# Substitutions in a minibinder designed against ribosome-binding factor A

The starting design is a 64-residue minibinder that lays two helices against its target, ribosome-binding factor A from an Alphaproteobacteria bacterium.

Target sequence: MKPDRNGPRRLRMGETVRHAMAGILARATFRDPDLQALDMVTVSEVVMSPDLKQATAFVSMMGRDDTDDTVAALNRAAGRIRGELGRMLDAKFTPRLRFQRDRSFEEADRIEALIRRNQHGS

Starting design: SMEERLVRLYEELKKLAGEFIAAGNPEDIPVIAEMKKDLPILEKMIIRWARRRLRRRLFRRRRQ

Modelled complex:
């Protein structure tokens, strides 16, 4: 398999942003009620746009009942988080941020439920 | 880890589907089909999470 010429640079930048983002979310304090459990948030992946000007962060958190509210609140705070990211990256450009829920966990939950109800004669 | 969870789910689903197939009950045909559909989904998720883990390992080595 031959890599896309832009692929390695985008993947490298995505992981750089992911690592920095994880640190920001672990340390940040917000007054927004929907951002009071950020230490439970995991940044699973960051996907960069082809021009590296946008970063989409896929997030999950322990417990599932307020993940969509947390994602919405993260998007409302994206400008502030971007500011923190800019100070960490030592780059001339800081990407704009967008947050999305990582759907891997709900798909794993669905399949696990299928297994459990058929192991017990559901 | 998520990768470990996904591998466990794959092995459990494969075993369960095999047990249902071996039992041979016609009423199980729809659930067997559902299980067979989900095995490739789990395989793709496992690969995705393994690639995420590899990228993190390579990133740490380059920053050191």
């Amino acid at each position: 398999m031959k890599p896309d010429r832009n692929g390695p640079r985008r993947l490298r930048m995505g992981e750089t942003v992911r690592h920095a983002m994880a640190g920001i979310l672990a340390r940040a304090t917000f007054r927004d009620p929907d951002l009071q459990a950020l230490d439970m948030v995991t940044v699973s992946e960051v996907v960069m746009s082809p021009d590296l000007k946008q970063a989409t962060a896929f997030v999950s958190m322990m417990g599932r009942d307020d993940t969509d509210d947390t994602v919405a609140a993260l998007n409302r705070a994206a400008g502030r988080i971007r500011g923190e990211l800019g100070r960490m990256l030592d780059a001339k450009f800081t990407p704009r941020l967008r947050f999305q829920r990582d759907r891997s966990f709900e798909e794993a939950d669905r399949i696990e439920a299928l297994i459990r109800r058929n192991q017990h004669g559901s | 880890s998520m990768e470990e969870r996904l591998v466990r789910l794959y092995e459990e689903l494969k075993k369960l589907a095999g047990e249902f197939i071996a039992a041979g009950n016609p009423e199980d045909i729809p659930v067997i089909a559902e299980m067979k559909k989900d095995l490739p989904i789990l395989e793709k998720m496992i690969i995705r999470w393994a690639r995420r883990r590899l990228r993190r390992r390579l990133f740490r080595r380059r920053r050191q």

Binder helix 1 follows the target's C-terminal helix from Phe105 to Gln119. Helix 2 runs back along that helix, crosses the target strand bearing Ser44 and Glu45, and reaches the target's N-terminal helix. All structures, and all judgments of whether binding improves, weakens or holds, come from computation rather than measurement.

## Trial 1: Leu9Arg + Val31Leu

Leu9Arg + Val31Leu is predicted to be strongly unfavorable for binding. Binder Leu9 rests against target Ala108, Glu112 and Ile115, while binder Val31 only grazes the target. The variant cannot be placed reliably. Putting a charge in a largely nonpolar contact is the likelier cause, though neither substitution is isolated.

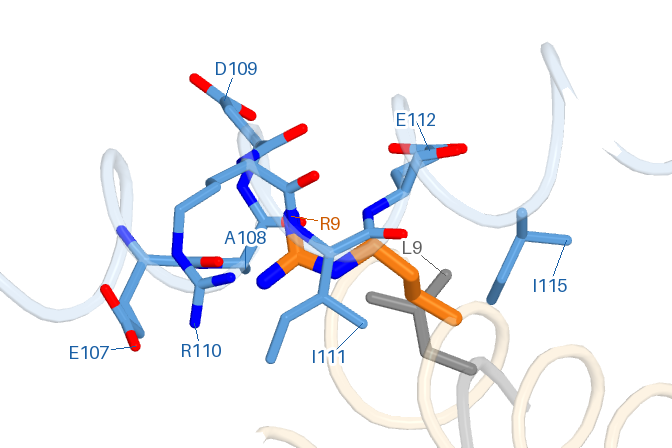
Leu9Arg overlaid on the earlier pose, with the old side chain gray, the new one orange, and target residues including Ala108, Glu112 and Ile115 blue. Only one of the repeated predictions is pictured each time, with dashes for its possible hydrogen bonds; the text goes by what most predictions agree on, which may be fewer bonds.

## Trial 2: Arg5Gln + Met45Phe

Introducing Arg5Gln + Met45Phe sharply lowers predicted affinity. Binder Arg5 forms salt bridges with target Asp109 and Glu112, which neutral glutamine cannot reproduce. Binder Met45 meets target Ser104 and Glu107, where a rigid ring may fit poorly. No dependable complex emerges to distinguish these explanations.

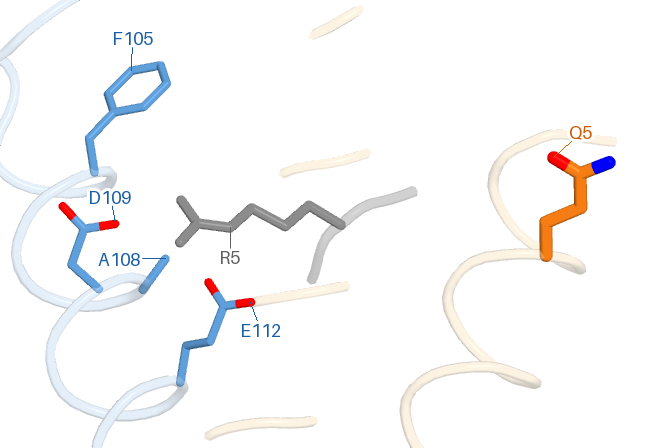
Arg5Gln on the earlier pose, near target Asp109 and Glu112.

## Trial 3: Arg5Asn + Arg52Thr

With Arg5Asn + Arg52Thr, affinity is expected to fall steeply. The binder gives up both the Arg5 charge and that of Arg52, which pairs with target Glu45 and Asp102. Its placement becomes uncertain, and either substitution could be responsible.

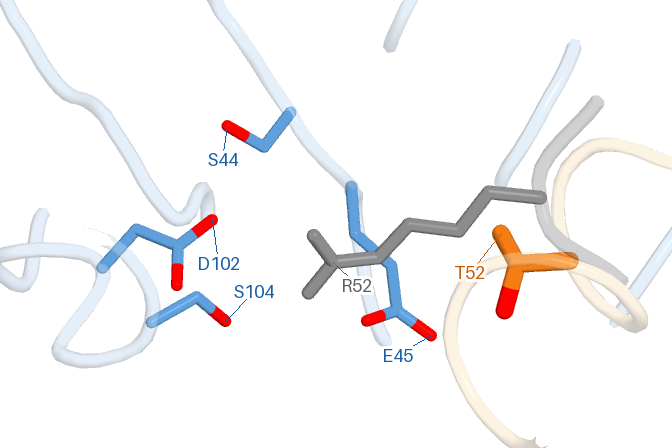
Arg52Thr on the earlier pose, near target Glu45 and Asp102.

## Trial 4: Asp38Ile + Arg48Asn

No appreciable effect on affinity is expected from Asp38Ile + Arg48Asn. Binder Ile38 keeps the contact with target Ile111 but loses the salt bridge to target Arg110. Binder Asn48 scarcely reaches target Glu45, the arginine's former partner. Both bridges appear dispensable, and the starting design is retained.

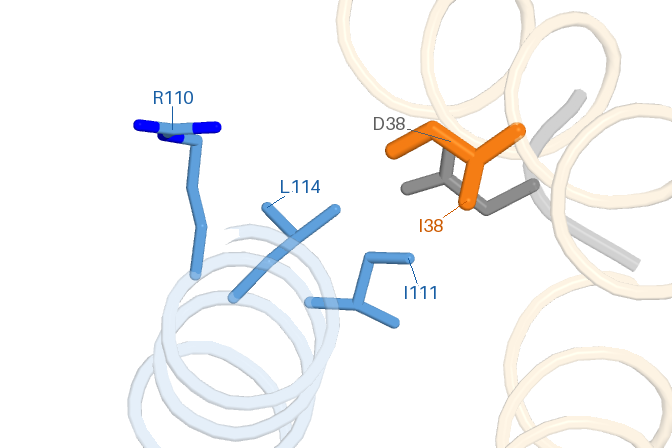
Asp38Ile beside target Arg110, Ile111 and Leu114.

## Trial 5: Leu9Arg + Leu16Ile

Leu9Arg + Leu16Ile is computed to be highly unfavorable. Arginine again replaces the binder's nonpolar Leu9, while β-branching alters binder position 16, which lies against target Ile115, Asn118 and Gln119. No reliable arrangement results. Suspicion falls on the recurring Leu9Arg, although isoleucine may contribute.

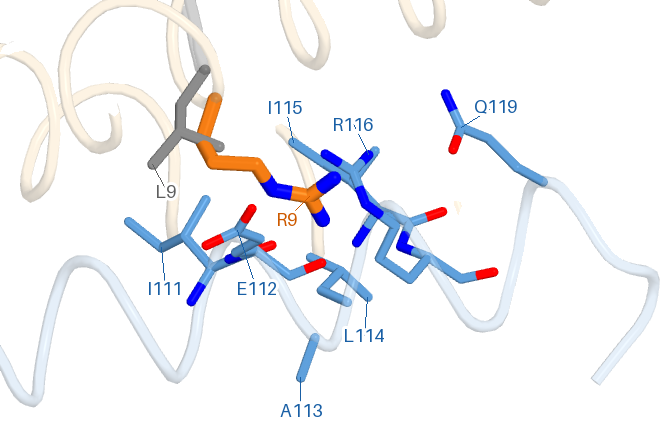
Leu9Arg on the earlier pose, near target Glu112 and Ile115.

## Trial 6: Arg5Gln + Arg55Tyr

Introducing Arg5Gln + Arg55Tyr greatly lowers modelled affinity. Binder Arg55 touches target Leu11 and pairs with target Glu45. With binder Arg5 also neutralized, both helices lose a charged partner for the target's acids, which may explain why the complex becomes poorly defined.

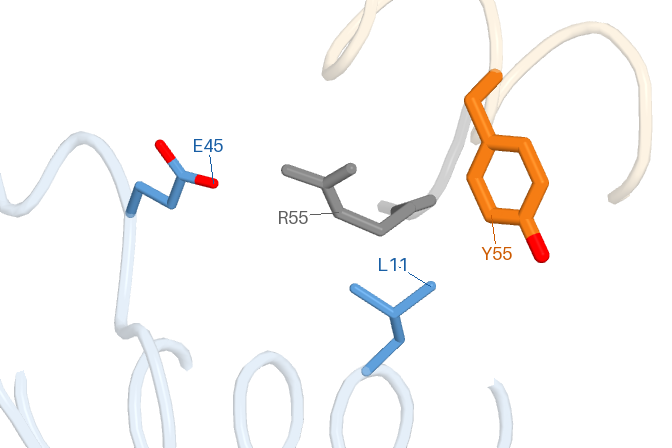
Arg55Tyr on the earlier pose, near target Leu11 and Glu45.

## Trial 7: Arg52Leu

With Arg52Leu, affinity is expected to increase. Leucine gives up the salt bridges to target Glu45 and Asp102 and the contact with target Ser44, but still lies against Glu45. Binder Arg48 gains a hydrogen bond to target Ser104. Leucine may relieve charge crowding among the binder's arginines while still covering the surface. This variant becomes the best design so far.

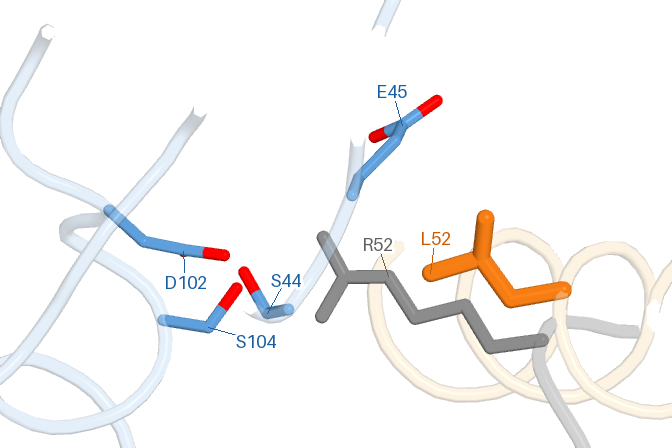
Arg52Leu beside target Ser44, Glu45, Asp102 and Ser104.

## Trial 8: Met35Gln + Arg55Met

Against the Leu52 design, Met35Gln + Arg55Met is predicted to be very unfavorable. Binder position 35, beside target Asn118, becomes more polar, and binder position 55 can no longer pair with target Glu45. Either could matter, and the variant's position is too uncertain to tell.

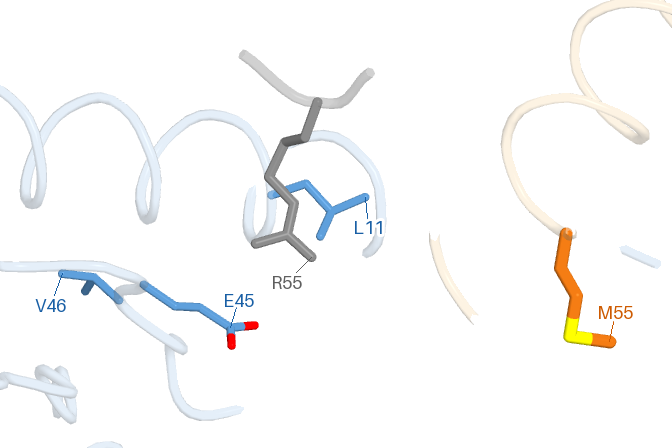
Arg55Met on the earlier pose, near target Leu11 and Glu45.

## Trial 9: Arg55Ala + Arg56Phe

Introducing Arg55Ala + Arg56Phe markedly lowers predicted affinity. Binder Ala55 still touches target Leu11 but loses the bridge to target Glu45. In the best design so far, binder Arg56 pairs with target Glu15 and hydrogen-bonds to the target's Ser44 backbone; phenylalanine merely rests against Glu15. These polar losses apparently outweigh any relief from removing a positive charge near target Arg18.

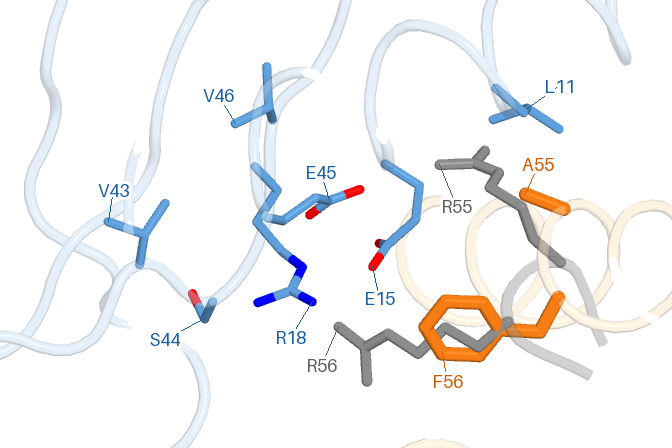
Arg55Ala + Arg56Phe among target Leu11, Glu15, Arg18, Ser44 and Glu45.

## Trial 10: Leu52Thr

The computed effect of Leu52Thr on affinity is severely detrimental. Binder Leu52 lies against target Glu45, whereas the threonine variant has no trustworthy placement. Arginine and leucine both serve here, so threonine's shorter reach and weaker helix preference are plausible causes.

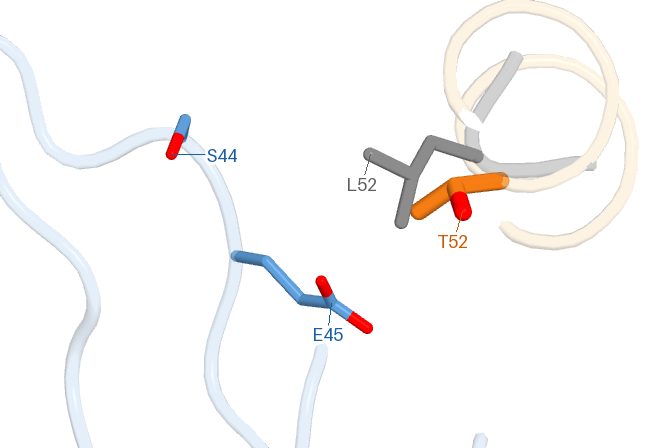
Leu52Thr on the earlier pose, near target Ser44 and Glu45.

## Trial 11: Arg56Asn

Arg56Asn is modelled as strongly unfavorable. Asparagine lacks the charge to pair with target Glu15 and is probably too short to reach the target's Ser44 backbone. The new contacts cannot be established, but this single substitution marks binder Arg56 as important.

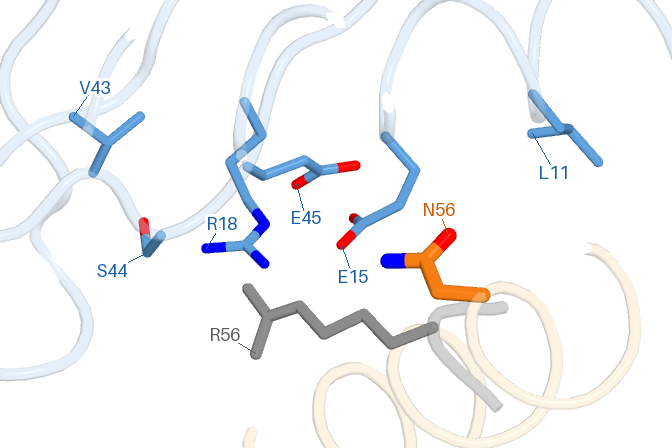
Arg56Asn on the earlier pose, near target Glu15, Arg18 and Ser44.

## Trial 12: Leu16Ala + Leu42Asp

Introducing Leu16Ala + Leu42Asp drastically lowers expected affinity. Alanine shrinks the binder's surface opposite target Ile115, Asn118 and Gln119, and aspartate puts a charge where binder Leu42 meets target Ile111. Both plausibly erode hydrophobic contact, and no convincing complex is obtained.

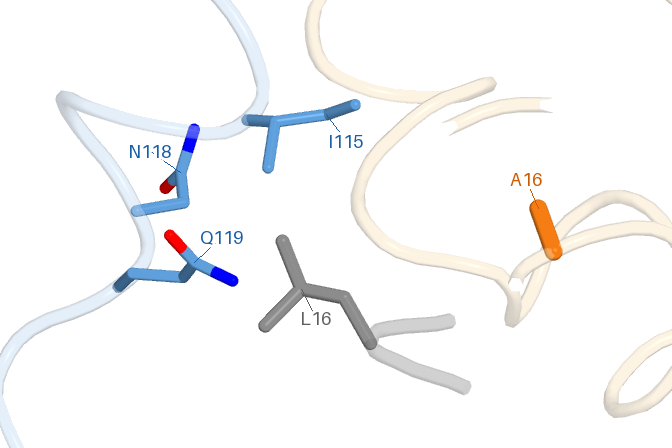
Leu16Ala on the earlier pose, near target Ile115, Asn118 and Gln119.

## Trial 13: Arg5Val + Leu52Met

With Arg5Val + Leu52Met, affinity is predicted to drop sharply. Valine cannot bridge to target Asp109 and Glu112, whereas methionine is a fairly conservative replacement beside target Glu45. Arg5Val is therefore the stronger suspect, though the bound geometry is unresolved.

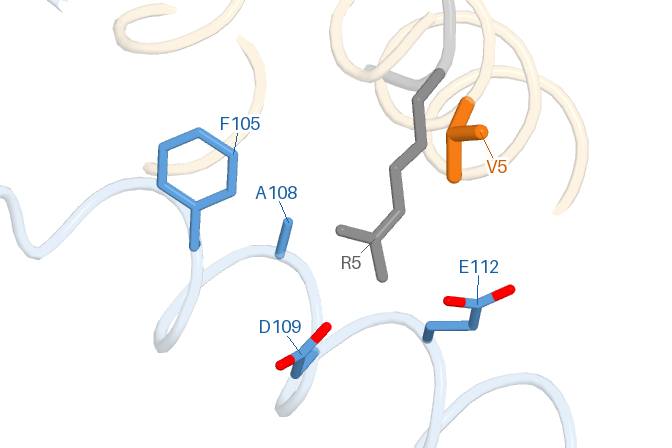
Arg5Val on the earlier pose, near target Ala108, Asp109 and Glu112.

## Trial 14: Met45Lys + Phe59Thr

The modelled effect of Met45Lys + Phe59Thr is highly detrimental. Binder Met45 contacts target Ser104 and Glu107, and binder Phe59 covers target Glu15 and Thr16. Any attraction between lysine and Glu107 seems unable to offset the lost nonpolar surface, but the variant cannot be positioned with confidence.

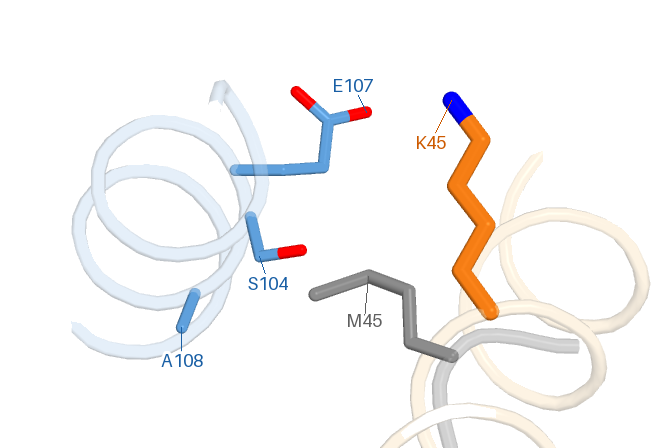
Met45Lys on the earlier pose, near target Ser104 and Glu107.

## Trial 15: Glu12Asp

Glu12Asp is predicted to be very unfavorable. Binder Glu12 touches target Ile115 and forms a salt bridge with target Arg116. Aspartate keeps the charge, yet yields no dependable complex. Its shorter chain may bring the carboxylate too near Ile115, or its poor helix propensity may unsettle binder helix 1.

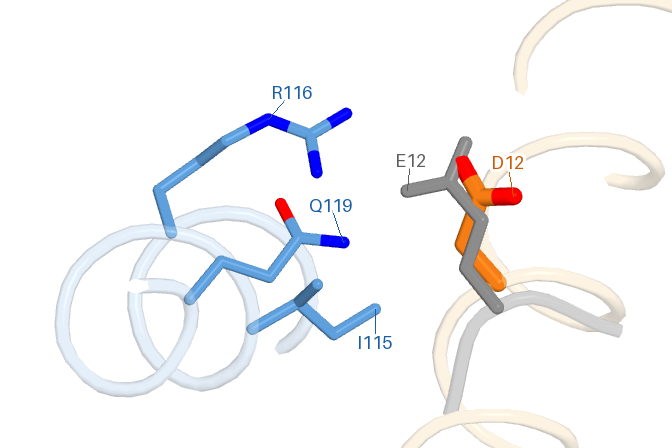
Glu12Asp on the earlier pose, near target Ile115 and Arg116.

## Trial 16: Glu12Ala + Arg62Trp

Introducing Glu12Ala + Arg62Trp raises predicted affinity. Binder Ala12 loses the bridge to target Arg116 but still touches target Ile115. Binder Trp62 lies against target Leu11 and Arg12, replacing a positive charge close to that arginine, and binder Arg55 gains contact with target Glu15. Alanine's helix preference, reduced repulsion and added aromatic surface could all contribute. Both substitutions join Leu52 in the best design so far.

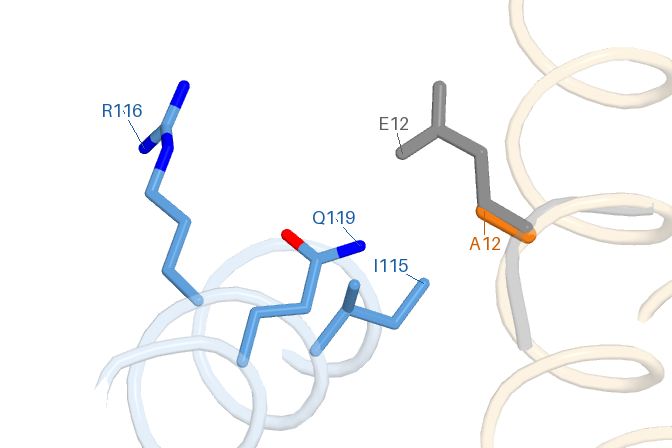
Glu12Ala beside target Ile115, Arg116 and Gln119.

## Trial 17: Met35Asp + Arg56Tyr

With Met35Asp + Arg56Tyr, affinity is expected to decrease greatly. A short acid replaces the methionine touching target Asn118, and tyrosine is unlikely to reproduce arginine's hydrogen bond to the target's Ser44 backbone. The resulting model is too uncertain to confirm either explanation.

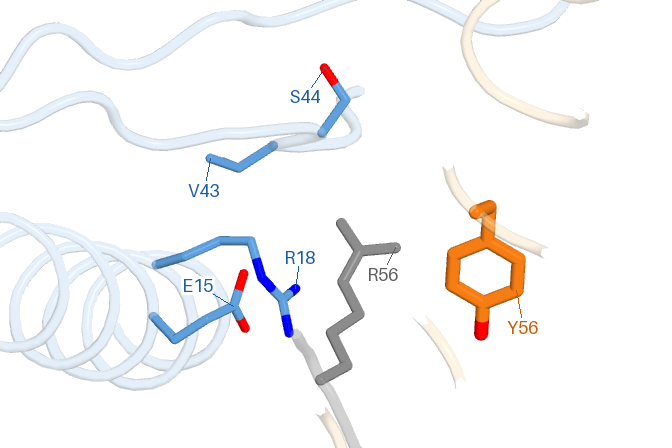
Arg56Tyr on the earlier pose, near target Arg18 and Ser44.

## Trial 18: Arg5Glu

The predicted effect of Arg5Glu is severely detrimental. The reversal sets an acid opposite target Asp109 and Glu112, presumably turning salt bridges into repulsion, and no reliable placement remains. This agrees with the large losses in every paired trial that replaces binder Arg5.

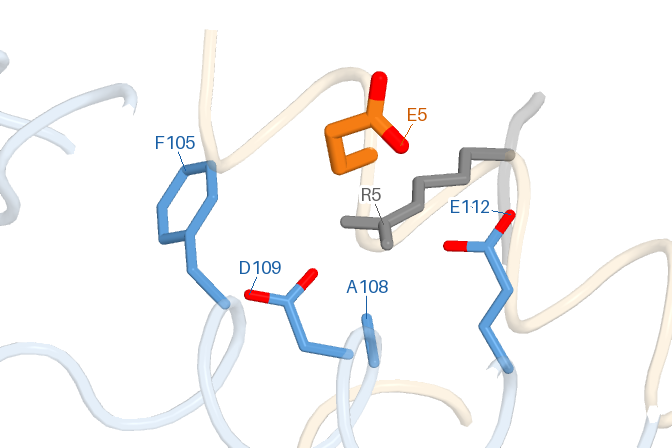
Arg5Glu on the earlier pose, near target Asp109 and Glu112.

## Trial 19: Asp38Trp

Asp38Trp is computed to be roughly neutral. Tryptophan loses the salt bridge to target Arg110 but spreads across target Glu107, Arg110 and Ile111. Together with the isoleucine result, this suggests a tolerant position. The substitution is not carried forward.

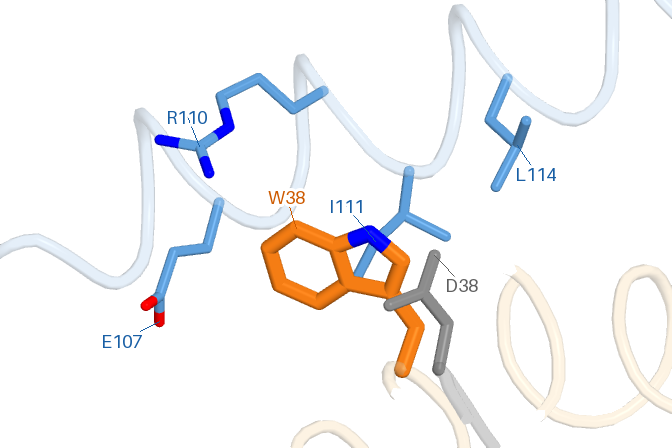
Asp38Trp beside target Glu107, Arg110 and Ile111.

## Final design: Glu12Ala + Arg52Leu + Arg62Trp

The best design overall carries Glu12Ala + Arg52Leu + Arg62Trp. It is predicted to bind far better than the starting design, with a confidently modelled interface.

Final sequence: SMEERLVRLYEALKKLAGEFIAAGNPEDIPVIAEMKKDLPILEKMIIRWARLRLRRRLFRRWRQ

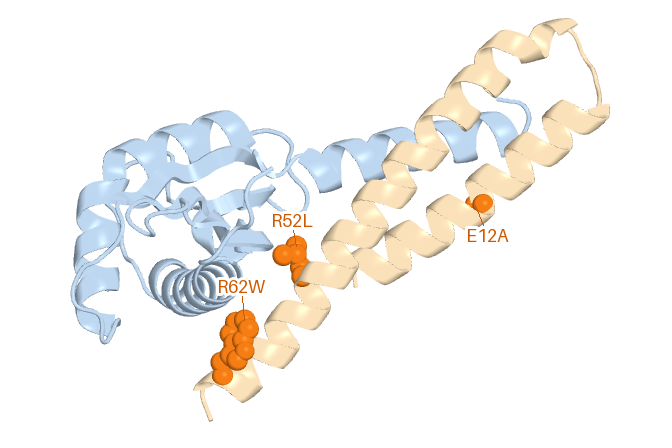
The final complex, with the target pale blue, the binder pale orange, and the Ala12, Leu52 and Trp62 side chains as orange spheres.

## What the target wants from a binder

The predictions favor a nonpolar binder face along the target's C-terminal helix, including Leu9, Leu16, Met35, Leu42 and Met45, although the evidence for these, and for Phe59 on the target's N-terminal helix, comes from paired substitutions. Binder Trp49 also contacts target Ser104 and Phe105 but is untested.

Arginine is favored at binder position 5, facing target Asp109 and Glu112, and at 56, reaching the target's Ser44 backbone. It probably also helps at 55, beside target Glu45. Other salt bridges appear expendable: binder position 38 tolerates varied side chains, 52 prefers leucine, and alanine at 12 is favored together with tryptophan at 62.

The predictions argue against adding charge to the nonpolar face, replacing the anchoring arginines, and using short residues with weak helix preference, such as aspartate at binder position 12 or threonine at 52.